The target is a YdhG-like domain-containing protein, with this sequence: MTAAEVDAYIQAQPEPQRSTLEHLRSQILAVIPEAEQCISYAMPGFRVNGRVVAGFASYNKHIGYYPHSGQVFRMMMEDLSGYEVSEKGGGVKFPIDHAVPDALIEKLIAVRMAQAFPAG

The starting binder is a nanobody, numbered sequentially along its chain: QVQLVESGGGLVQPGGSLRLSCAASGFTISSSLMTWVRQAPGKGPEWIAVILRNGEIVRTDSTKGRFTISRDNAKNTLYLQMTSLKPEDTALYYCAKGANLRPGSGYRGPGTQVTVSS

A model of the two together, with the target as the first chain:
């Protein structure tokens, strides 16, 4: 499982999703530059120390972002108030045609890392 | 080009306090998410706390508020204030540019040893 598999997934998508996903991958890697890129649950994922901490999928009318923890959404309710969150589906819906703020991606990953890798 | 150098570690008795420093060069510390990580012998890396570019702090509940991350942008330096230290806090402590936990990432320092023992 490699960065090439994630790239192949993204390159198979129609525009505008393809360009938006390329940017989202870059946003994620700016926060976790040495994450192992993989395919998990048939979608791109980013693994740190054995755990997937971010992932995304392309859909006709939205991009799904998956922190792989429902706790992340509960901890970030105010930050995500402008987005549709599916707790049952484990994801938040992002637009297909423009990037979300860098600060939002940073916090999604940081909160997930705190949940996934607690000290102690 | 990116360089992080930790200092301030040492031997301390249980209940003691230490302030760790991480001097950054090759980039502006406020332009990146910055992280403190620790690793004890025979254990995997443990995420401690992060300060976001906008100054927001995310930390674990596991330290129960005993550890506080901060930065001084004028000195380009990241800090970890540790209080009420316990023997289980004994570890190599290092800072990282970004949220990566793995040693040898290229965006972390060599670390400073903290040893909590009577």
């Amino acid at each position: 499982m490699t960065a090439a598999e994630v790239d192949a997934y993204i390159q198979a998508q129609p525009e505008p999703q393809r360009s938006t996903l390329e940017h989202l991958r870059s946003q994620i890697l700016a926060v976790i530059p040495e994450a192992e890129q993989c395919i998990s649950y048939a979608m791109p994922g980013f693994r740190v120390n054995g755990r997937v901490v971010a992932g995304f999928a392309s859909y006709n009318k939205h991009i799904g972002y998956y922190p792989h923890s429902g706790q992340v959404f509960r901890m970030m309710m105010e930050d995500l108030s402008g987005y549709e969150v599916s707790e049952k589906g484990g994801g938040v819906k992002f637009p297909i045609d423009h990037a979300v703020p860098d600060a939002l991606i940073e916090k999604l990953i940081a909160v997930r890392m705190a949940q996934a890798f607690p000290a102690g | 080009q990116v360089q992080l150098v930790e200092s301030g570690g040492g031997l301390v008795q249980p209940g003691g306090s230490l302030r760790l420093s991480c001097a950054a060069s090759g980039f502006t510390i406020s332009s990146s998410l910055m992280t403190w990580v620790r690793q004890a012998p025979g254990k995997g890396p443990e995420w401690i706390a992060v300060i976001l570019r906008n100054g927001e702090i995310v930390r674990t509940d596991s330290t129960k508020g005993r550890f506080t991350i901060s930065r001084d942008n004028a000195k380009n330096t990241l800090y970890l204030q540790m209080t009420s230290l316990k023997p289980e806090d004994t570890a190599l402590y290092y800072c990282a540019k970004g949220a990566n936990l793995r040693p040898g990432s290229g965006y972390r320092g060599p670390g400073t040893q903290v040893t909590v023992s009577s």

All the structures and binding changes that follow are predicted by computer, not measured.

Our first mutant is R53→N, in the binder's CDR2, and predicted binding is sharply reduced. R53 forms salt bridges with the target's D102 and E106 and also rests against E106. With asparagine there, the binder can no longer be placed reliably on the target. A short, neutral side chain probably cannot replace a long, positive one beside these two acids.

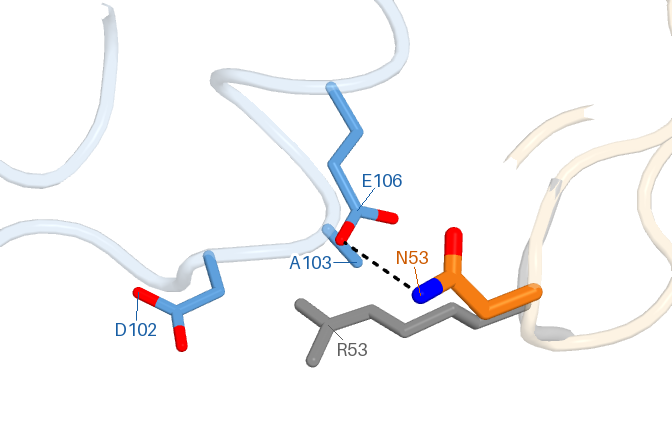
R53→N near target D102, A103 and E106, with the old side chain in gray, the new one in orange and the target's residues in blue. These views use one predicted model apiece and draw its polar contacts as dashes; only those that persist from model to model count as bonds in the text.

Back on the starting design, E56→D, also in CDR2, comes out behind in the prediction. The glutamate lies against target K107 and forms a salt bridge with it, despite the like charge of target D79 nearby. Aspartate keeps the charge but is one carbon shorter, and it only grazes K107. A few CDR3 contacts shift too, but lost reach is the simplest explanation.

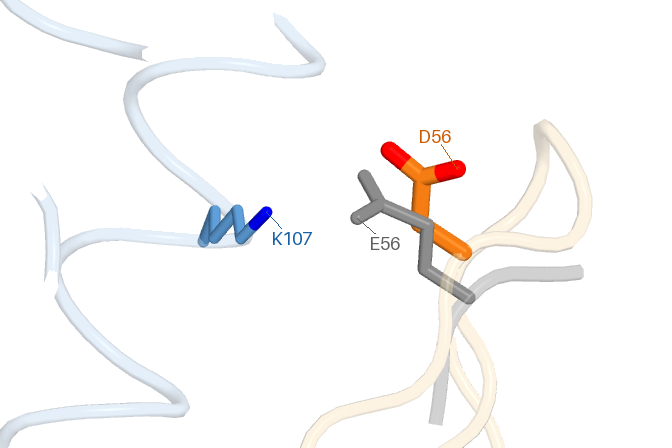
E56→D beside target K107.

What about R53→K? Predicted binding is essentially unchanged. Lysine keeps the salt bridges to target D102 and E106 and sits against both residues. Compared with asparagine, this suggests that the site needs a positive charge on a long side chain. With no clear gain, the arginine stays.

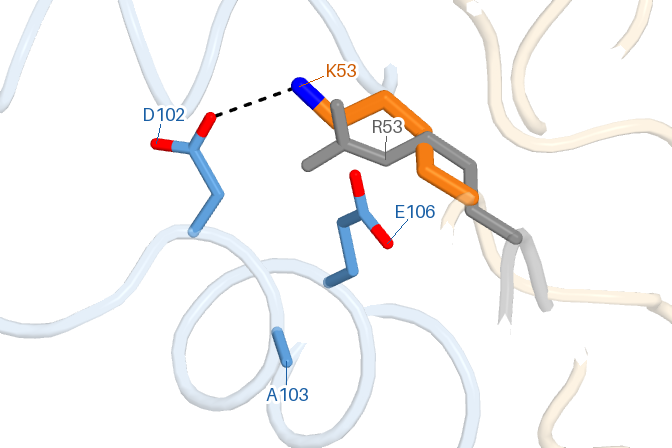
R53→K with target D102, A103 and E106.

The next mutant combines L52→Y in CDR2 with N100→G and S105→N in CDR3, and is computed to be highly unfavorable. Beforehand, L52 nestles against target E106 and K107, N100 lies along target I32, P33 and E34, and S105 just brushes E34. Afterward, no dependable binding arrangement emerges. Tyrosine may crowd its site, and glycine gives up a contacting side chain, but we cannot separate the three effects.

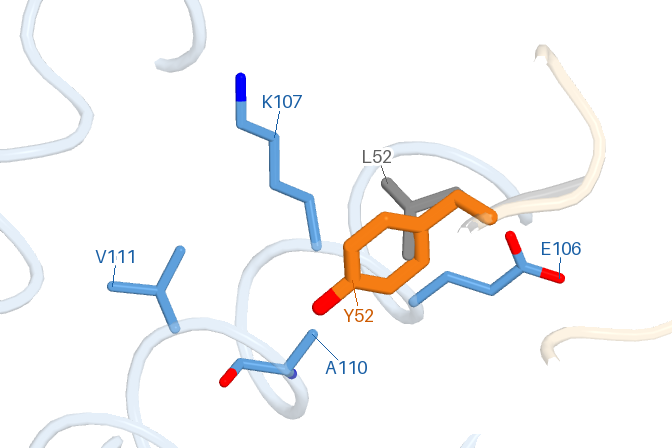
L52→Y, overlaid on the earlier design's pose, with target E106, K107, A110 and V111.

On its own, L52→N is predicted to be very damaging. The leucine's contacts with target E106 and K107 give way to a complex too uncertain to interpret. Although those target residues have charged tips, their stems are hydrocarbon. Leucine probably covers the stems in a way that a polar side chain of similar size cannot.

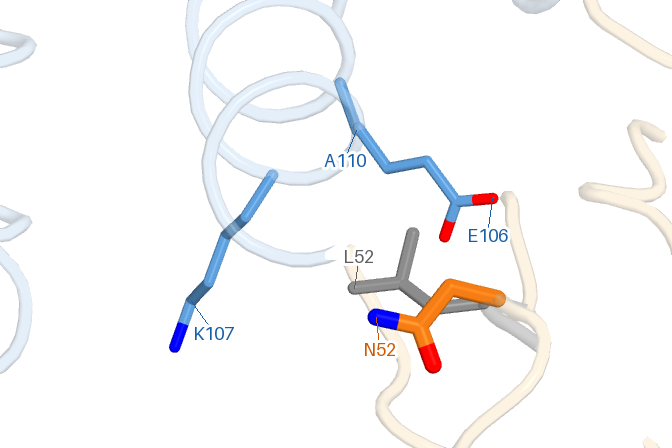
L52→N, superimposed on the earlier pose, near target E106, K107 and A110.

Now take R53→Y together with G106→S and Y107→S in CDR3. This mutant falls far behind in the prediction, with no settled position on the target. Tyrosine cannot make R53's salt bridges, and serine removes the ring with which the binder's Y107 leans on target P33. The binder's G106 has no lasting contact to lose. The missing charge could be enough, judging by R53→N, though the other mutations may contribute.

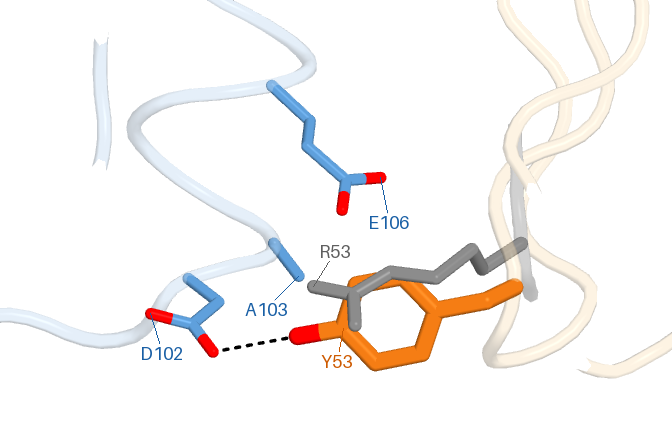
R53→Y beside target D102, A103 and E106.

With L101→S, in CDR3, predicted binding is improved. Leucine touches target F117, whereas serine only skims target E34. Elsewhere, the binder's framework residue W47 gains a contact with target V48, and its R102 gains one with E34. The smaller, polar residue may let its neighbors settle more closely, outweighing the lost hydrophobic contact. We carry S101 forward in the best design so far.

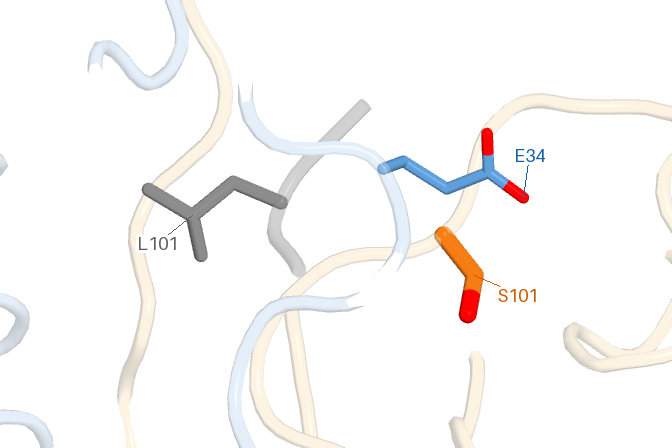
L101→S near target E34, with the old binder laid onto the new pose.

Moving to CDR1, L33→N is predicted to destabilize the complex severely. L33 sits against target E106, and without it the model finds no convincing way to dock the binder. As at position 52, the likely lesson is that the surface around E106 suits a nonpolar neighbor better than an amide.

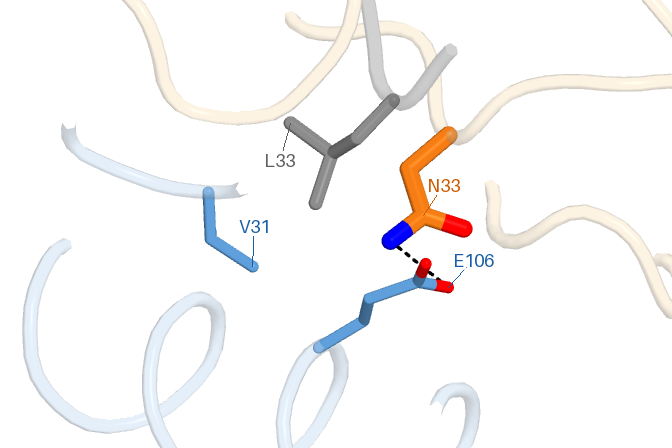
L33→N with target V31 and E106.

Next come L52→Y and R59→M in CDR2, along with N100→I, and predicted binding drops steeply. In the best design so far, L52 covers target E106 and K107, and R59 hardly reaches target A114. N100 touches target I32, E34 and V48 and hydrogen-bonds to the E34 backbone, which an isoleucine side chain cannot do. The mutant's own contacts are too uncertain to read. Tyrosine at 52 is a suspect again, but is not isolated here.

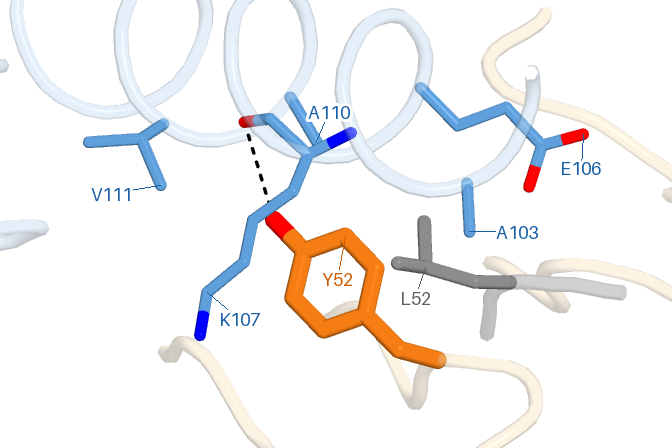
L52→Y among target A103, E106, K107, A110 and V111.

Three CDR2 mutations together, L52→F, N54→S and E56→R, are computed to be strongly unfavorable. No trustworthy complex results, so we reason from the old contacts. Arginine puts a positive charge where E56 pairs with target K107, and phenylalanine adds bulk where L52 meets the same helix. N54 makes only glancing contact with target A103. Repulsion and crowding are both plausible causes.

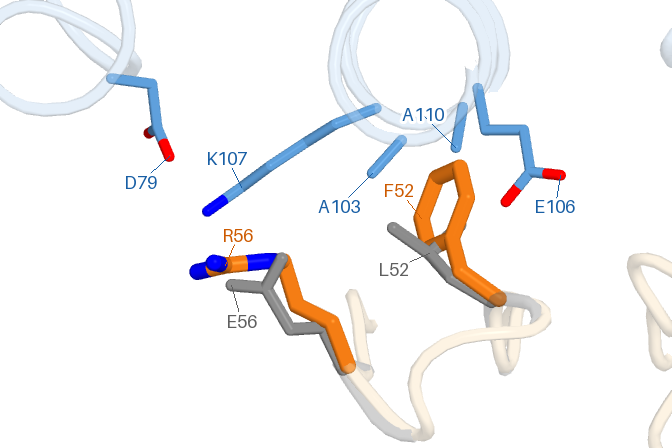
L52→F and E56→R, overlaid on the earlier pose, with target D79, A103, E106, K107 and A110.

Now S105→N appears alone, and it comes out far behind in the prediction. Serine scarcely touches target E34, while asparagine hydrogen-bonds to it, and the binder's E56 gains packing against target K107. However, the framework loses two contacts, E46 with target P118 and W47 with target V48. The new bond may come at the expense of the wider fit, though these shifts hardly explain so large a loss. This mutation may also have hurt the earlier triple mutant that contained it.

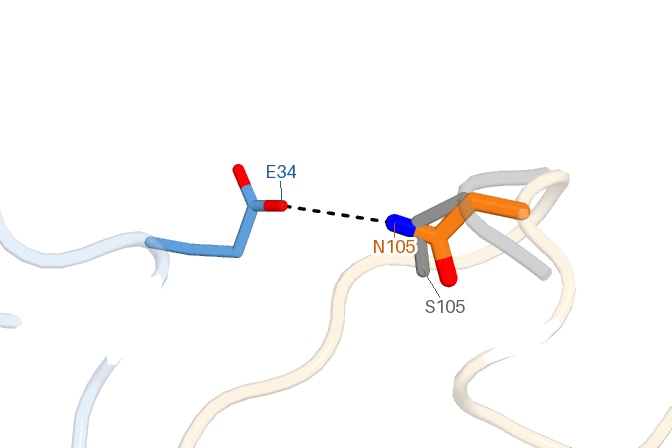
S105→N beside target E34.

Nearby in CDR3, P103→E is predicted to be advantageous. Neither proline nor glutamate keeps up any contact with the target. Elsewhere, framework residue T60 gains a hydrogen bond to the backbone of target A114, while N100 loses its bond to the backbone of target E34. Removing proline may free the loop to adjust, but the contacts give no direct explanation. E103 joins S101 in the best design so far.

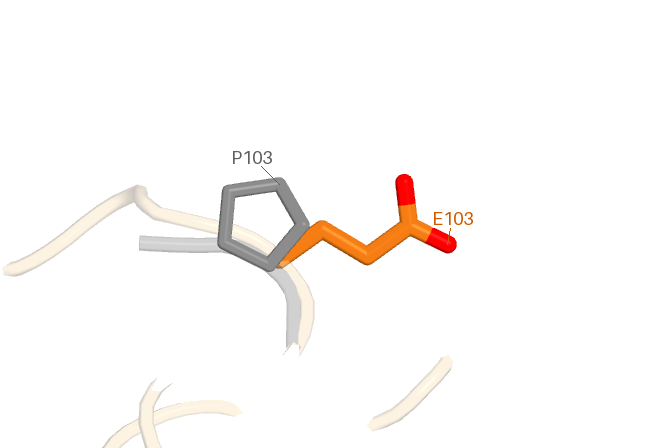
P103→E, with no target residue close enough to draw.

Combining R53→K and E56→A with R102→F in CDR3 greatly reduces predicted binding and leaves the binder's placement unresolved. Lysine at 53 is tolerated in the starting design, so suspicion falls on the other two. Alanine cannot form the salt bridge with target K107. Phenylalanine puts a nonpolar ring where the binder's R102 lies against the acidic target E34 and shares hydrogen bonds with it. Either change, or both, could be responsible.

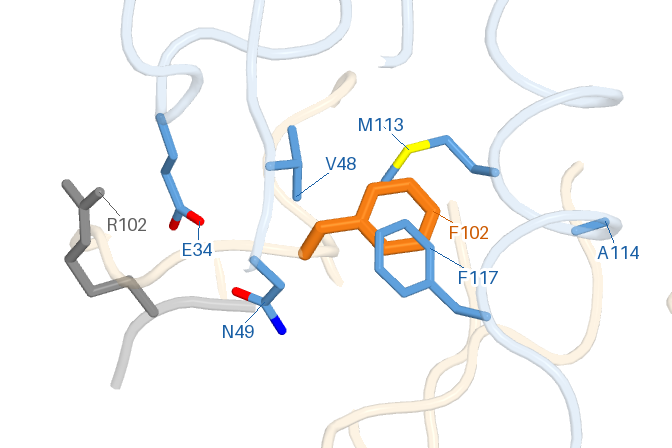
R102→F, superimposed on the earlier pose, with target E34, V48, N49, M113, A114 and F117.

Another mutant joins R53→Y to G98→S and N100→M in CDR3, and is predicted to be highly damaging. Again the charge facing target D102 and E106 disappears. Serine adds a side chain where G98 just grazes target V31, and methionine lengthens the residue lying on target P33 and E34. With no reliable structure for the mutant, the lost salt bridges are our best-supported guess.

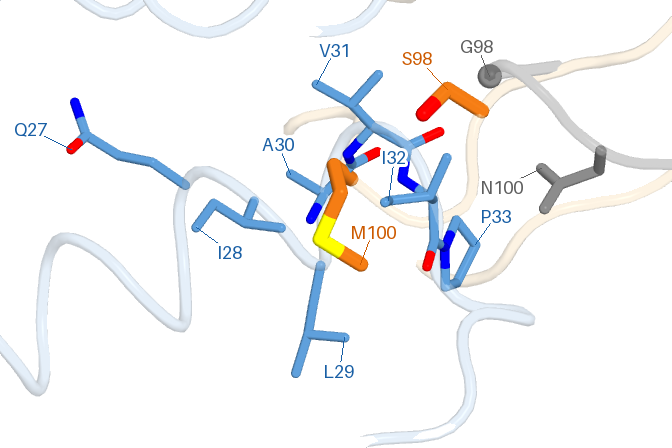
N100→M and G98→S, overlaid on the earlier pose, along target residues Q27 to P33.

With L52→K, E56→H and S101→K, the prediction is for a greatly destabilized complex, of uncertain geometry. Lysine at 52 brings a positive charge to the leucine's place beside target K107, just as histidine removes K107's acidic partner. Lysine at 101 restores bulk where the serine now makes a backbone hydrogen bond with target E34. Any of these could contribute.

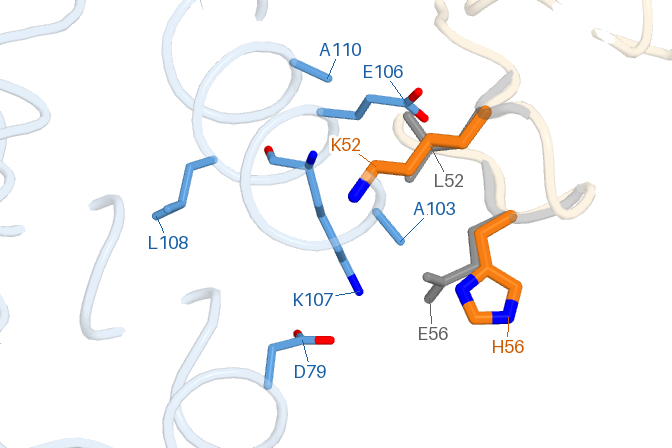
L52→K and E56→H, laid onto the earlier pose, near target D79, A103, E106, K107 and A110.

Now consider S32→A in CDR1 with N100→V and R102→K. This mutant comes out ahead in the prediction, and all three mutations are kept. Position 32 has no persistent target contact before or after. Valine lies on target P33 and E34, as asparagine does. Lysine keeps arginine's packing on E34 and the hydrogen bond made through its own backbone, but loses the one to the E34 backbone. Valine may suit the nonpolar proline ring better, but the contacts change little, and no single mutation can take the credit.

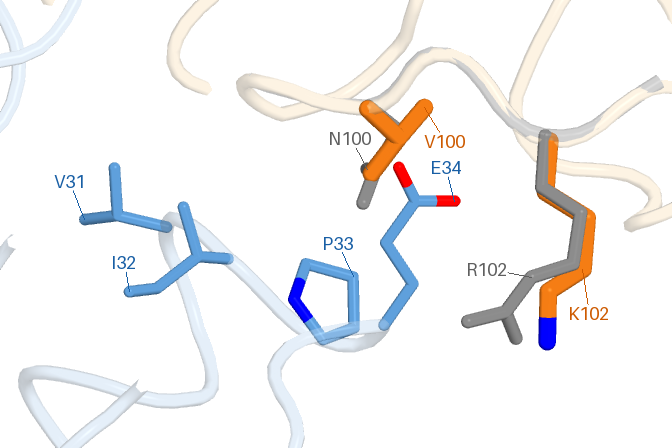
N100→V and R102→K with target V31, I32, P33 and E34.

That mutant is the best design overall, and its predicted binding is greatly improved over the start, with a confidently modelled interface. It carries S32→A, N100→V, L101→S, R102→K and P103→E.

Here is its sequence: QVQLVESGGGLVQPGGSLRLSCAASGFTISSALMTWVRQAPGKGPEWIAVILRNGEIVRTDSTKGRFTISRDNAKNTLYLQMTSLKPEDTALYYCAKGAVSKEGSGYRGPGTQVTVSS

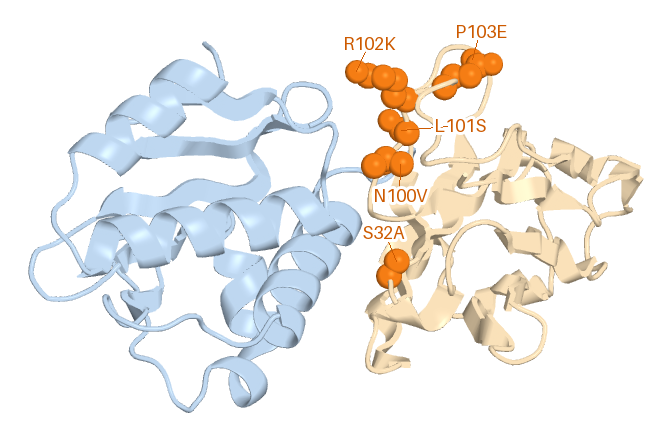
The whole final complex, with the target in pale blue, the binder in pale orange and the side chains that differ from the start as orange spheres.

So what does this target want from a binder? Along its helix from D102 to A114, the predictions favor nonpolar packing flanked by matched charges. Binder position 53 calls for a long, positive side chain, arginine or lysine, facing target D102 and E106. Position 56 does better with glutamate than aspartate, apparently to reach target K107. The binder's L33 and L52 supply nonpolar contact around E106. Its V50 and V58 cover target A110, W47 meets target V48, M113 and F117, and E46 lies along target F117 to A119, although no mutant tests those four binder positions.

Along the target loop from V31 to E34, the predictions favor a CDR3 that combines close packing with backbone hydrogen bonds. That means a small, polar serine at 101, with valine at 100 and a positive residue at 102 as a working combination, and glutamate rather than proline at 103.

The predictions argue against removing the charge at 53, shortening the acid at 56, making either leucine polar, or putting asparagine at 105, even though it adds a hydrogen bond. Aromatic or positive residues at 52 also look risky, although that evidence comes only from mutants with several changes at once.